Biochemist: The target is a YciI-like protein from Pseudomonadota, with this sequence: MKNIFVVILRYIVPIETIDEYRSAHLNFLDHLYTKGVFITSGTQNPRSGGIMLAKAENRSALKTILAEDPFNVHNLAEYQIIEFTPTRYSEKFKAILDETQ

The starting nanobody, numbered sequentially along its chain, is: QVQLVESGGGSVQAGGSLRLSCAASGSLSSISVLGWFRQAPGKEREGVAALDTKDGSTYYANSVKGRFTVSLDNAKNTVYLQMNSLKPEDTALYYCAAARWTILRPLSLGLYDYWGQGTQVTVSA

Structural biologist: All the structures and binding effects here are computed predictions, not measurements.

Biochemist: What happens when the binder's leucine 111, in CDR3, goes to tyrosine?

Structural biologist: Predicted binding is essentially unchanged. Tyr111 rests against the target's Glu78, Tyr79 and Gln80, just as leucine does, so the ring finds no new partner. The starting design remains the running best.

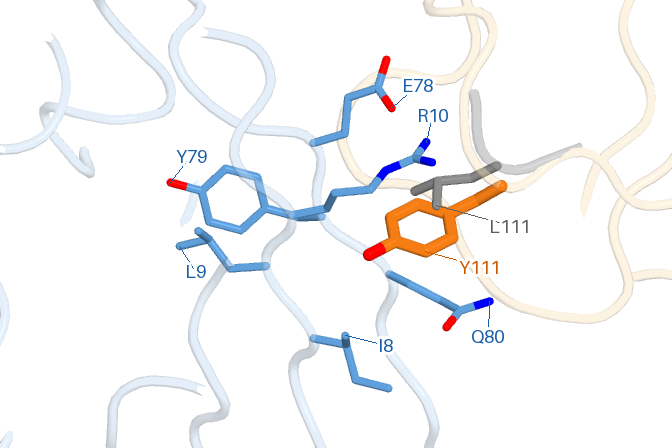
Leucine 111 to tyrosine near the target's Glu78, Tyr79 and Gln80, with the old side chain gray, the new one orange and target residues blue. Dashes in these pictures mark polar contacts in a single prediction; the discussion ignores those that don't recur across predictions.

Biochemist: What about aspartate 55 to phenylalanine in CDR2, with serine 108 to proline in CDR3?

Structural biologist: Predicted affinity falls sharply, and the variant cannot be placed reliably on the target. Asp55 ordinarily bonds to the target's Ser60 and Lys63, while Ser108 grazes its Glu78. Losing a charge or stiffening the loop could each be responsible.

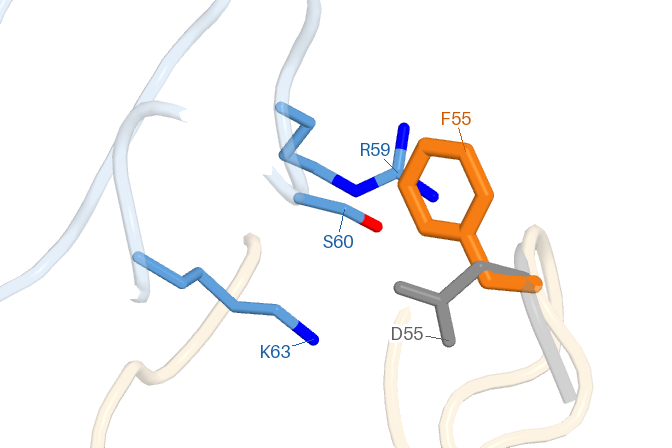
Aspartate 55 to phenylalanine, laid onto the earlier pose, near the target's Arg59, Ser60 and Lys63.

Biochemist: And serine 108 to methionine with leucine 111 to phenylalanine, both in CDR3?

Structural biologist: This is a better predicted binder and becomes the running best. Met108 lies against the target's Glu78, and Phe111 keeps leucine's partners while reaching Ile8 and Arg10. The binder's Gly110 also gains a backbone hydrogen bond to Glu78. Fuller coverage of these strands probably helps, though neither mutation can be credited alone.

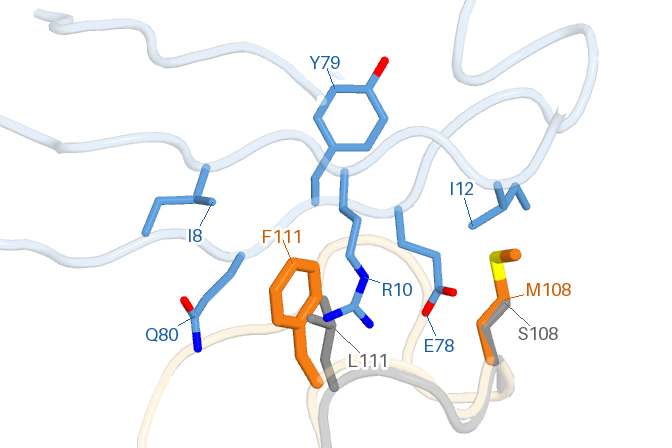
Serine 108 to methionine and leucine 111 to phenylalanine, near the target's Ile8, Arg10 and Glu78.

Biochemist: Between those two, how does glycine 110 to aspartate fare?

Structural biologist: It scores below the running best. Asp110 forms a salt bridge with the target's Arg10 and touches Glu78, but glycine's backbone hydrogen bonds to both disappear. The bridge apparently fails to repay that loss, perhaps because it brings an acid close to Glu78.

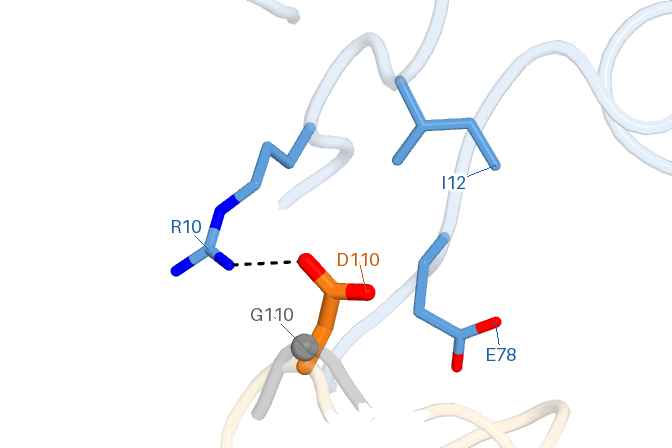
Glycine 110 to aspartate, near the target's Arg10, Ile12 and Glu78.

Biochemist: Suppose aspartate 52 goes to histidine in CDR2, and glycine 110 to alanine.

Structural biologist: Predicted binding is greatly reduced, with no dependable model of the complex. Histidine removes the acid that pairs with the target's Lys63, and alanine may disturb the backbone that bonds to its Arg10 and Glu78. The two effects cannot be separated.

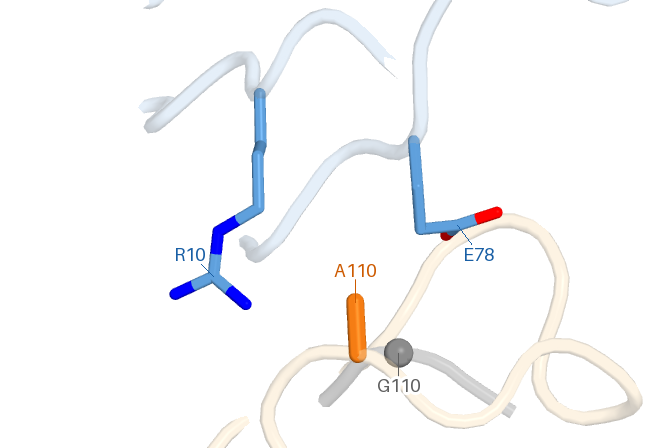
Glycine 110 to alanine, near the target's Arg10 and Glu78.

Biochemist: What does lysine 54 to aspartate do in CDR2?

Structural biologist: Predicted affinity holds about level, so Lys54 stays. Where lysine only leans on the target's Arg59, aspartate adds a salt bridge. The binder's Ser32 also bonds to Arg59, but its Thr102 lets go, so the arginine may simply be trading partners.

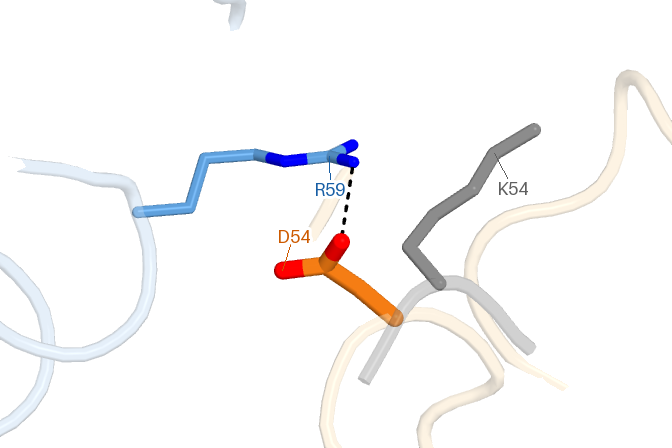
Lysine 54 to aspartate, beside the target's Arg59.

Biochemist: Back in CDR3, what about tryptophan 101 to phenylalanine?

Structural biologist: Predicted binding is improved, making this the running best. Both rings sit against the target's Gln80 and Ile82. The smaller one may fit that strand more comfortably, but the contacts themselves don't explain the gain.

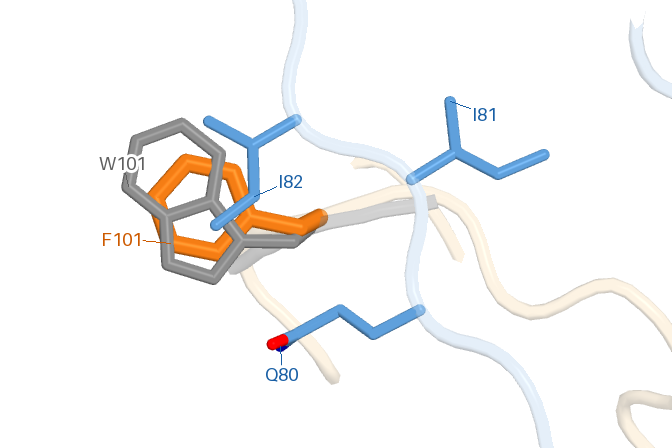
Tryptophan 101 to phenylalanine, near the target's Gln80, Ile81 and Ile82.

Biochemist: And leucine 104 to glycine, in the same loop?

Structural biologist: The variant is predicted to bind worse. Leucine nestles among the target's Lys63, Leu66, Asn72 and Tyr79, and pairs with Tyr79 backbone to backbone. Glycine only brushes Asn72, Ala77 and Glu78. The binder shifts, its Thr102 loses backbone pairing with the target's Ile81, and its Arg100 approaches the like-charged Arg10. That suggests Leu104 anchors the loop.

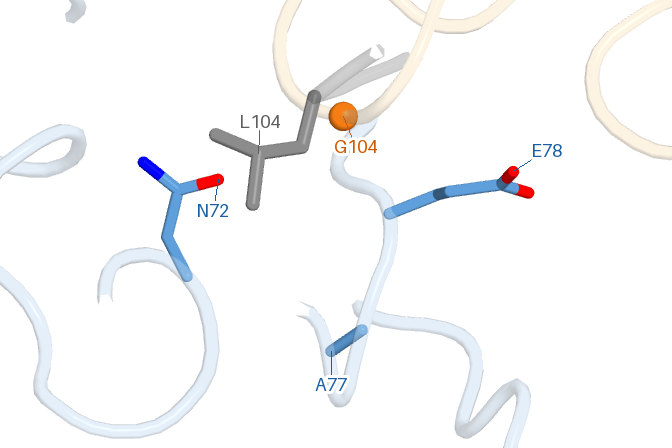
Leucine 104 to glycine, with the old binder laid onto the new pose, near the target's Asn72, Ala77 and Glu78.

Biochemist: Next door, what comes of arginine 105 to isoleucine?

Structural biologist: It scores about level with the running best, which keeps arginine. Arg105 hydrogen-bonds to the target's Asn72 and Asn75, whereas isoleucine scarcely reaches Asn72. Those bonds seem to add little, as is common where water competes for polar groups.

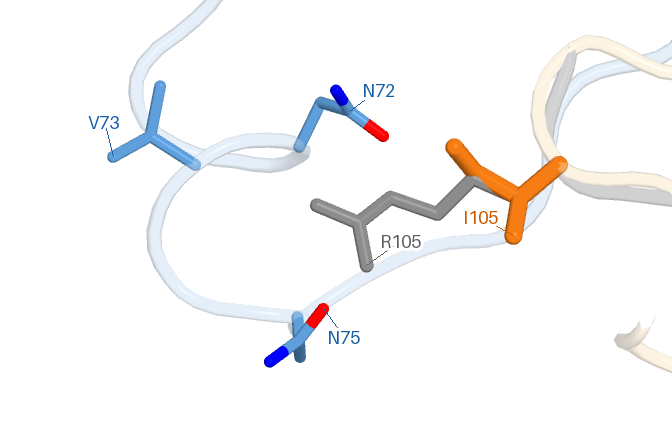
Arginine 105 to isoleucine, near the target's Asn72, Val73 and Asn75.

Biochemist: What if the trial combines leucine 104 to glutamate with glycine 110 to tyrosine?

Structural biologist: That gives a far poorer predicted binder, with no trustworthy binding position. Glutamate would put a charge into leucine's partly hydrophobic niche by the target's Leu66 and Tyr79. Tyrosine would add bulk where glycine's backbone meets Arg10 and Glu78. Either could be to blame.

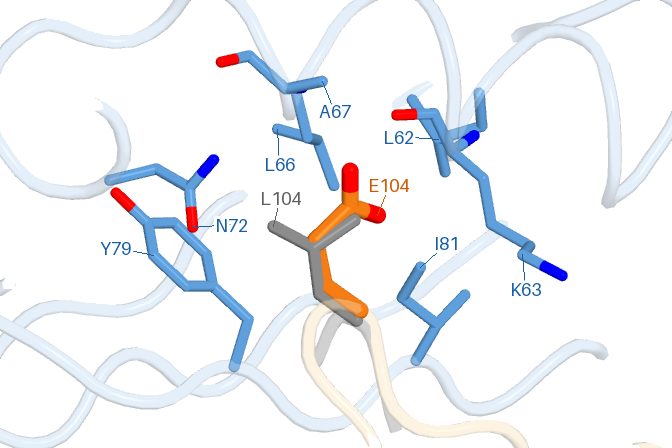
Leucine 104 to glutamate, laid onto the earlier pose, near the target's Lys63, Leu66, Asn72 and Tyr79.

Biochemist: How about isoleucine 103 to threonine, also in CDR3?

Structural biologist: Predicted affinity falls steeply. Isoleucine hardly contacts the target's Tyr79, and threonine gains a hydrogen bond to that residue's backbone. However, the binder's Gly110 loses its bond to the target's Arg10, and Phe111 leaves Ile8. Ile103 may therefore support the loop's shape.

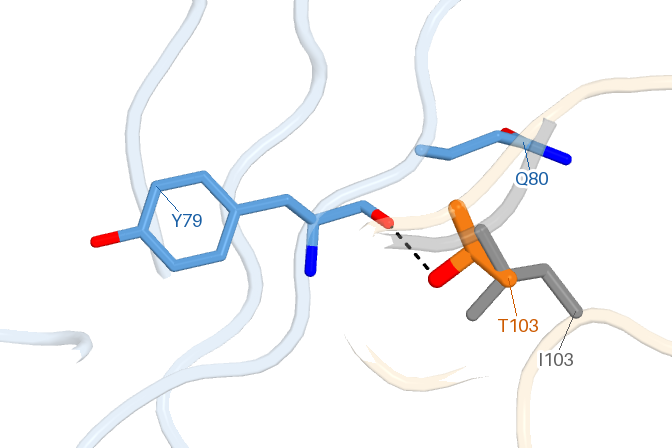
Isoleucine 103 to threonine, near the target's Tyr79 and Gln80.

Biochemist: What does glycine 110 to glutamate give?

Structural biologist: Predicted binding is reduced. Like aspartate, glutamate bridges to the target's Arg10 and touches Glu78 at the expense of the backbone hydrogen bonds. The binder's Arg105 also turns toward Glu78, and its Met108 leaves the target's Ile12. Both acids suggest that glycine's close backbone approach matters more than a charge pair.

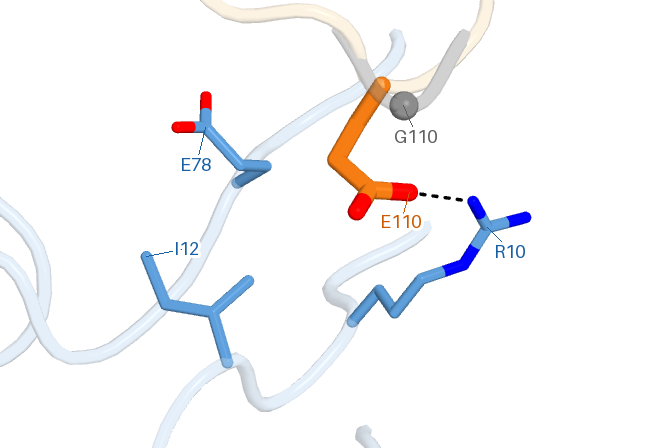
Glycine 110 to glutamate, near the target's Arg10, Ile12 and Glu78.

Biochemist: And aspartate 55 to glutamate, in CDR2?

Structural biologist: Predicted binding is about the same, and the mutation isn't kept. The longer acid retains the salt bridge with the target's Lys63 and reaches Arg59 as well. Either length appears to suit this basic patch.

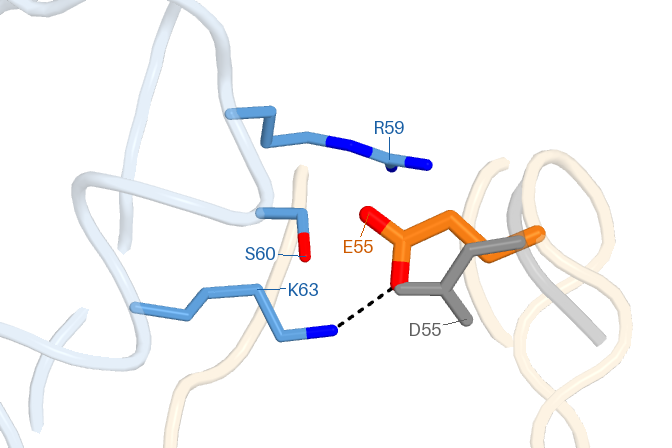
Aspartate 55 to glutamate, near the target's Arg59, Ser60 and Lys63.

Biochemist: Returning to CDR3, what about arginine 105 to serine?

Structural biologist: Predicted affinity is little changed, so arginine stays. Serine keeps a hydrogen bond to the target's Asn72 but not Asn75, which the binder's Met108 now touches. Neither length nor positive charge seems essential here.

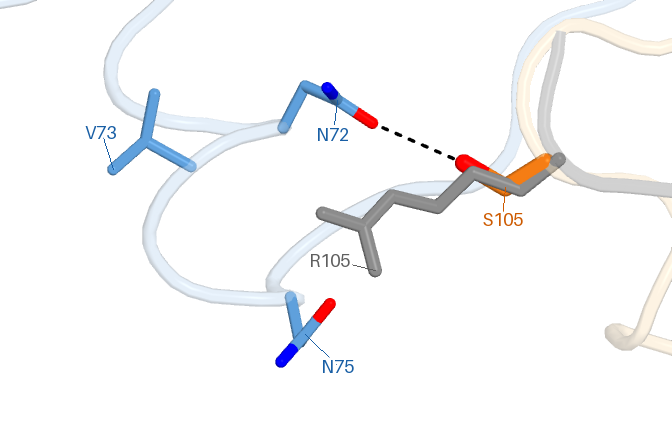
Arginine 105 to serine, near the target's Asn72, Val73 and Asn75.

Biochemist: And arginine 105 to histidine?

Structural biologist: This one scores below the running best. Histidine still touches and bonds to the target's Asn72, but loses the bonds to its backbone and to Asn75. Serine and isoleucine lose those without penalty, so the contacts don't account for the drop.

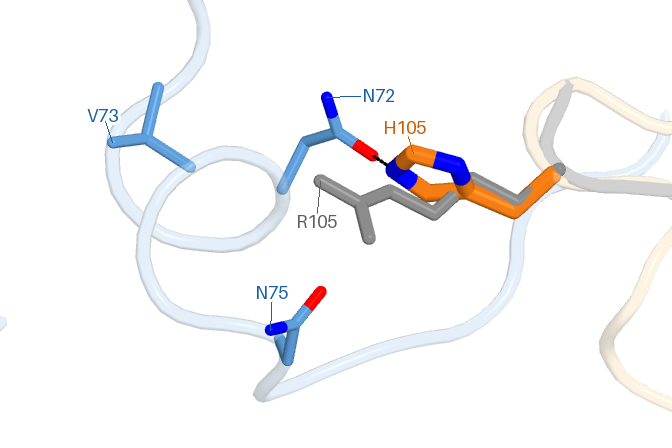
Arginine 105 to histidine, near the target's Asn72, Val73 and Asn75.

Biochemist: What about arginine 105 to proline?

Structural biologist: It is predicted to bind much worse. Proline abandons the target's Asn72 and Asn75 for Glu78, and the binder's Leu104 loses touch with Lys63. Proline restricts the backbone and lacks an amide hydrogen, so it probably distorts the loop beside that anchor.

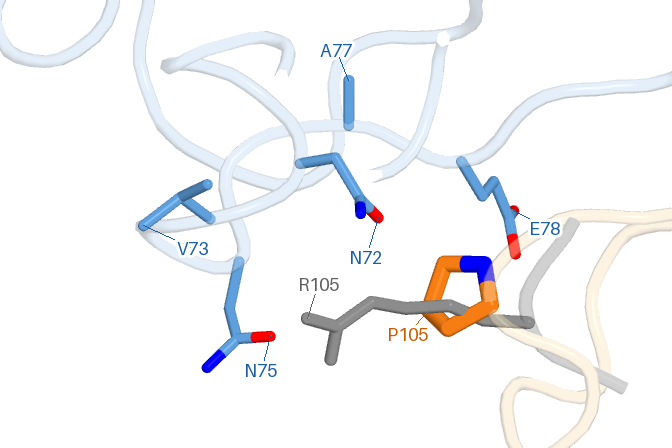
Arginine 105 to proline, near the target's Asn72, Asn75 and Glu78.

Biochemist: How does threonine 102 to aspartate do, earlier in CDR3?

Structural biologist: Predicted affinity rises, and this becomes the running best. Threonine hydrogen-bonds to the target's Arg59 and touches Lys63, whereas aspartate forms salt bridges with both and keeps the backbone pairing with Ile81. The charge match seems to outweigh the binder's Asp55 losing Lys63 and its Met108 losing Ile12.

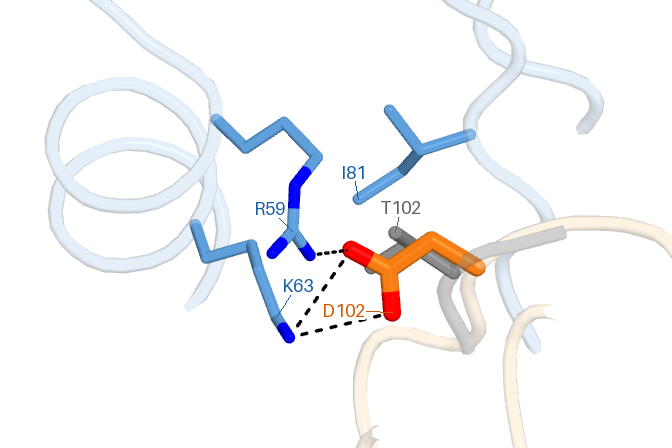
Threonine 102 to aspartate, near the target's Arg59, Lys63 and Ile81.

Biochemist: What happens with leucine 104 to phenylalanine?

Structural biologist: It is a poorer predicted binder. The ring keeps leucine's contacts and adds the target's Ala67, but the binder's Asp102 no longer rests against Lys63. Taken with glycine, this suggests a niche that needs filling but is best matched by leucine's size.

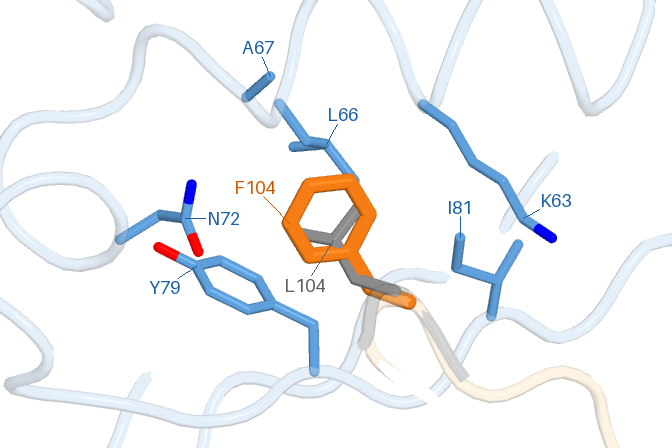
Leucine 104 to phenylalanine, near the target's Lys63, Leu66, Ala67 and Tyr79.

Biochemist: And phenylalanine 101 to threonine?

Structural biologist: Predicted binding is heavily reduced. Threonine still touches the target's Gln80 and Ile82, and even hydrogen-bonds to Gln80. Elsewhere, the binder's Asp55 loses a salt bridge with Arg59, and its Phe111 leaves Ile8. A broad ring probably seats the loop in a way a small polar group cannot.

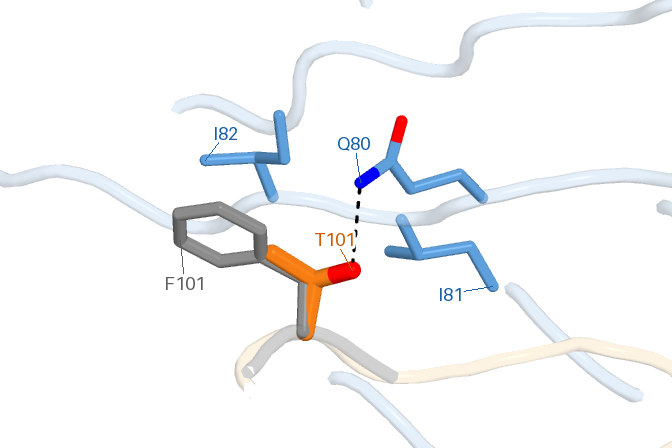
Phenylalanine 101 to threonine, near the target's Gln80, Ile81 and Ile82.

Biochemist: Which design comes out best overall?

Structural biologist: The one carrying tryptophan 101 to phenylalanine, threonine 102 to aspartate, serine 108 to methionine and leucine 111 to phenylalanine. It is predicted to bind far better than the start, with a confidently modelled interface.

Its sequence is: QVQLVESGGGSVQAGGSLRLSCAASGSLSSISVLGWFRQAPGKEREGVAALDTKDGSTYYANSVKGRFTVSLDNAKNTVYLQMNSLKPEDTALYYCAAARFDILRPLMLGFYDYWGQGTQVTVSA

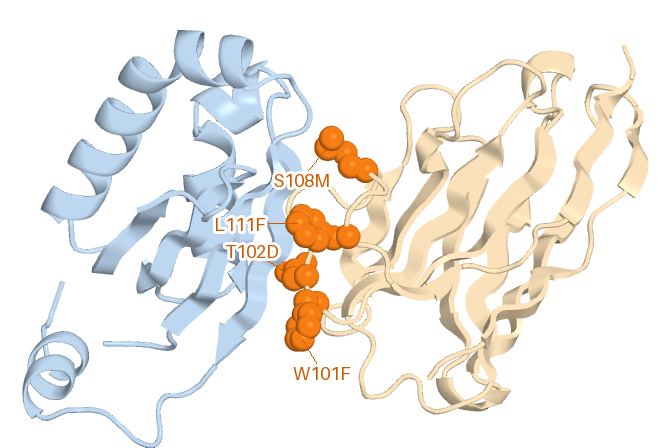
The final complex, with the target pale blue, the binder pale orange and side chains that differ from the start as orange spheres.

Biochemist: So what does this target want from a binder?

Structural biologist: The predictions favor a CDR3 that pairs its backbone with the target's strand at Tyr79 and Ile81, with leucine at binder position 104 filling the niche by Leu66. They favor phenylalanine at 101, over the target's Gln80 and Ile82, and the combination of Met108 and Phe111 over the strands bearing Ile8, Arg10 and Glu78. The target's Arg59 and Lys63 call for acids, especially at 102, supported by the binder's Asp52 and Asp55. Another acid at 54 adds no clear benefit.

They also favor keeping the binder's Ile103 and Gly110. Position 105 accepts arginine, serine or isoleucine, but not histidine or proline. Avoid shrinking or enlarging Leu104, and avoid threonine at 101 or 103 and acids at 110, where new polar contacts come at the cost of existing ones.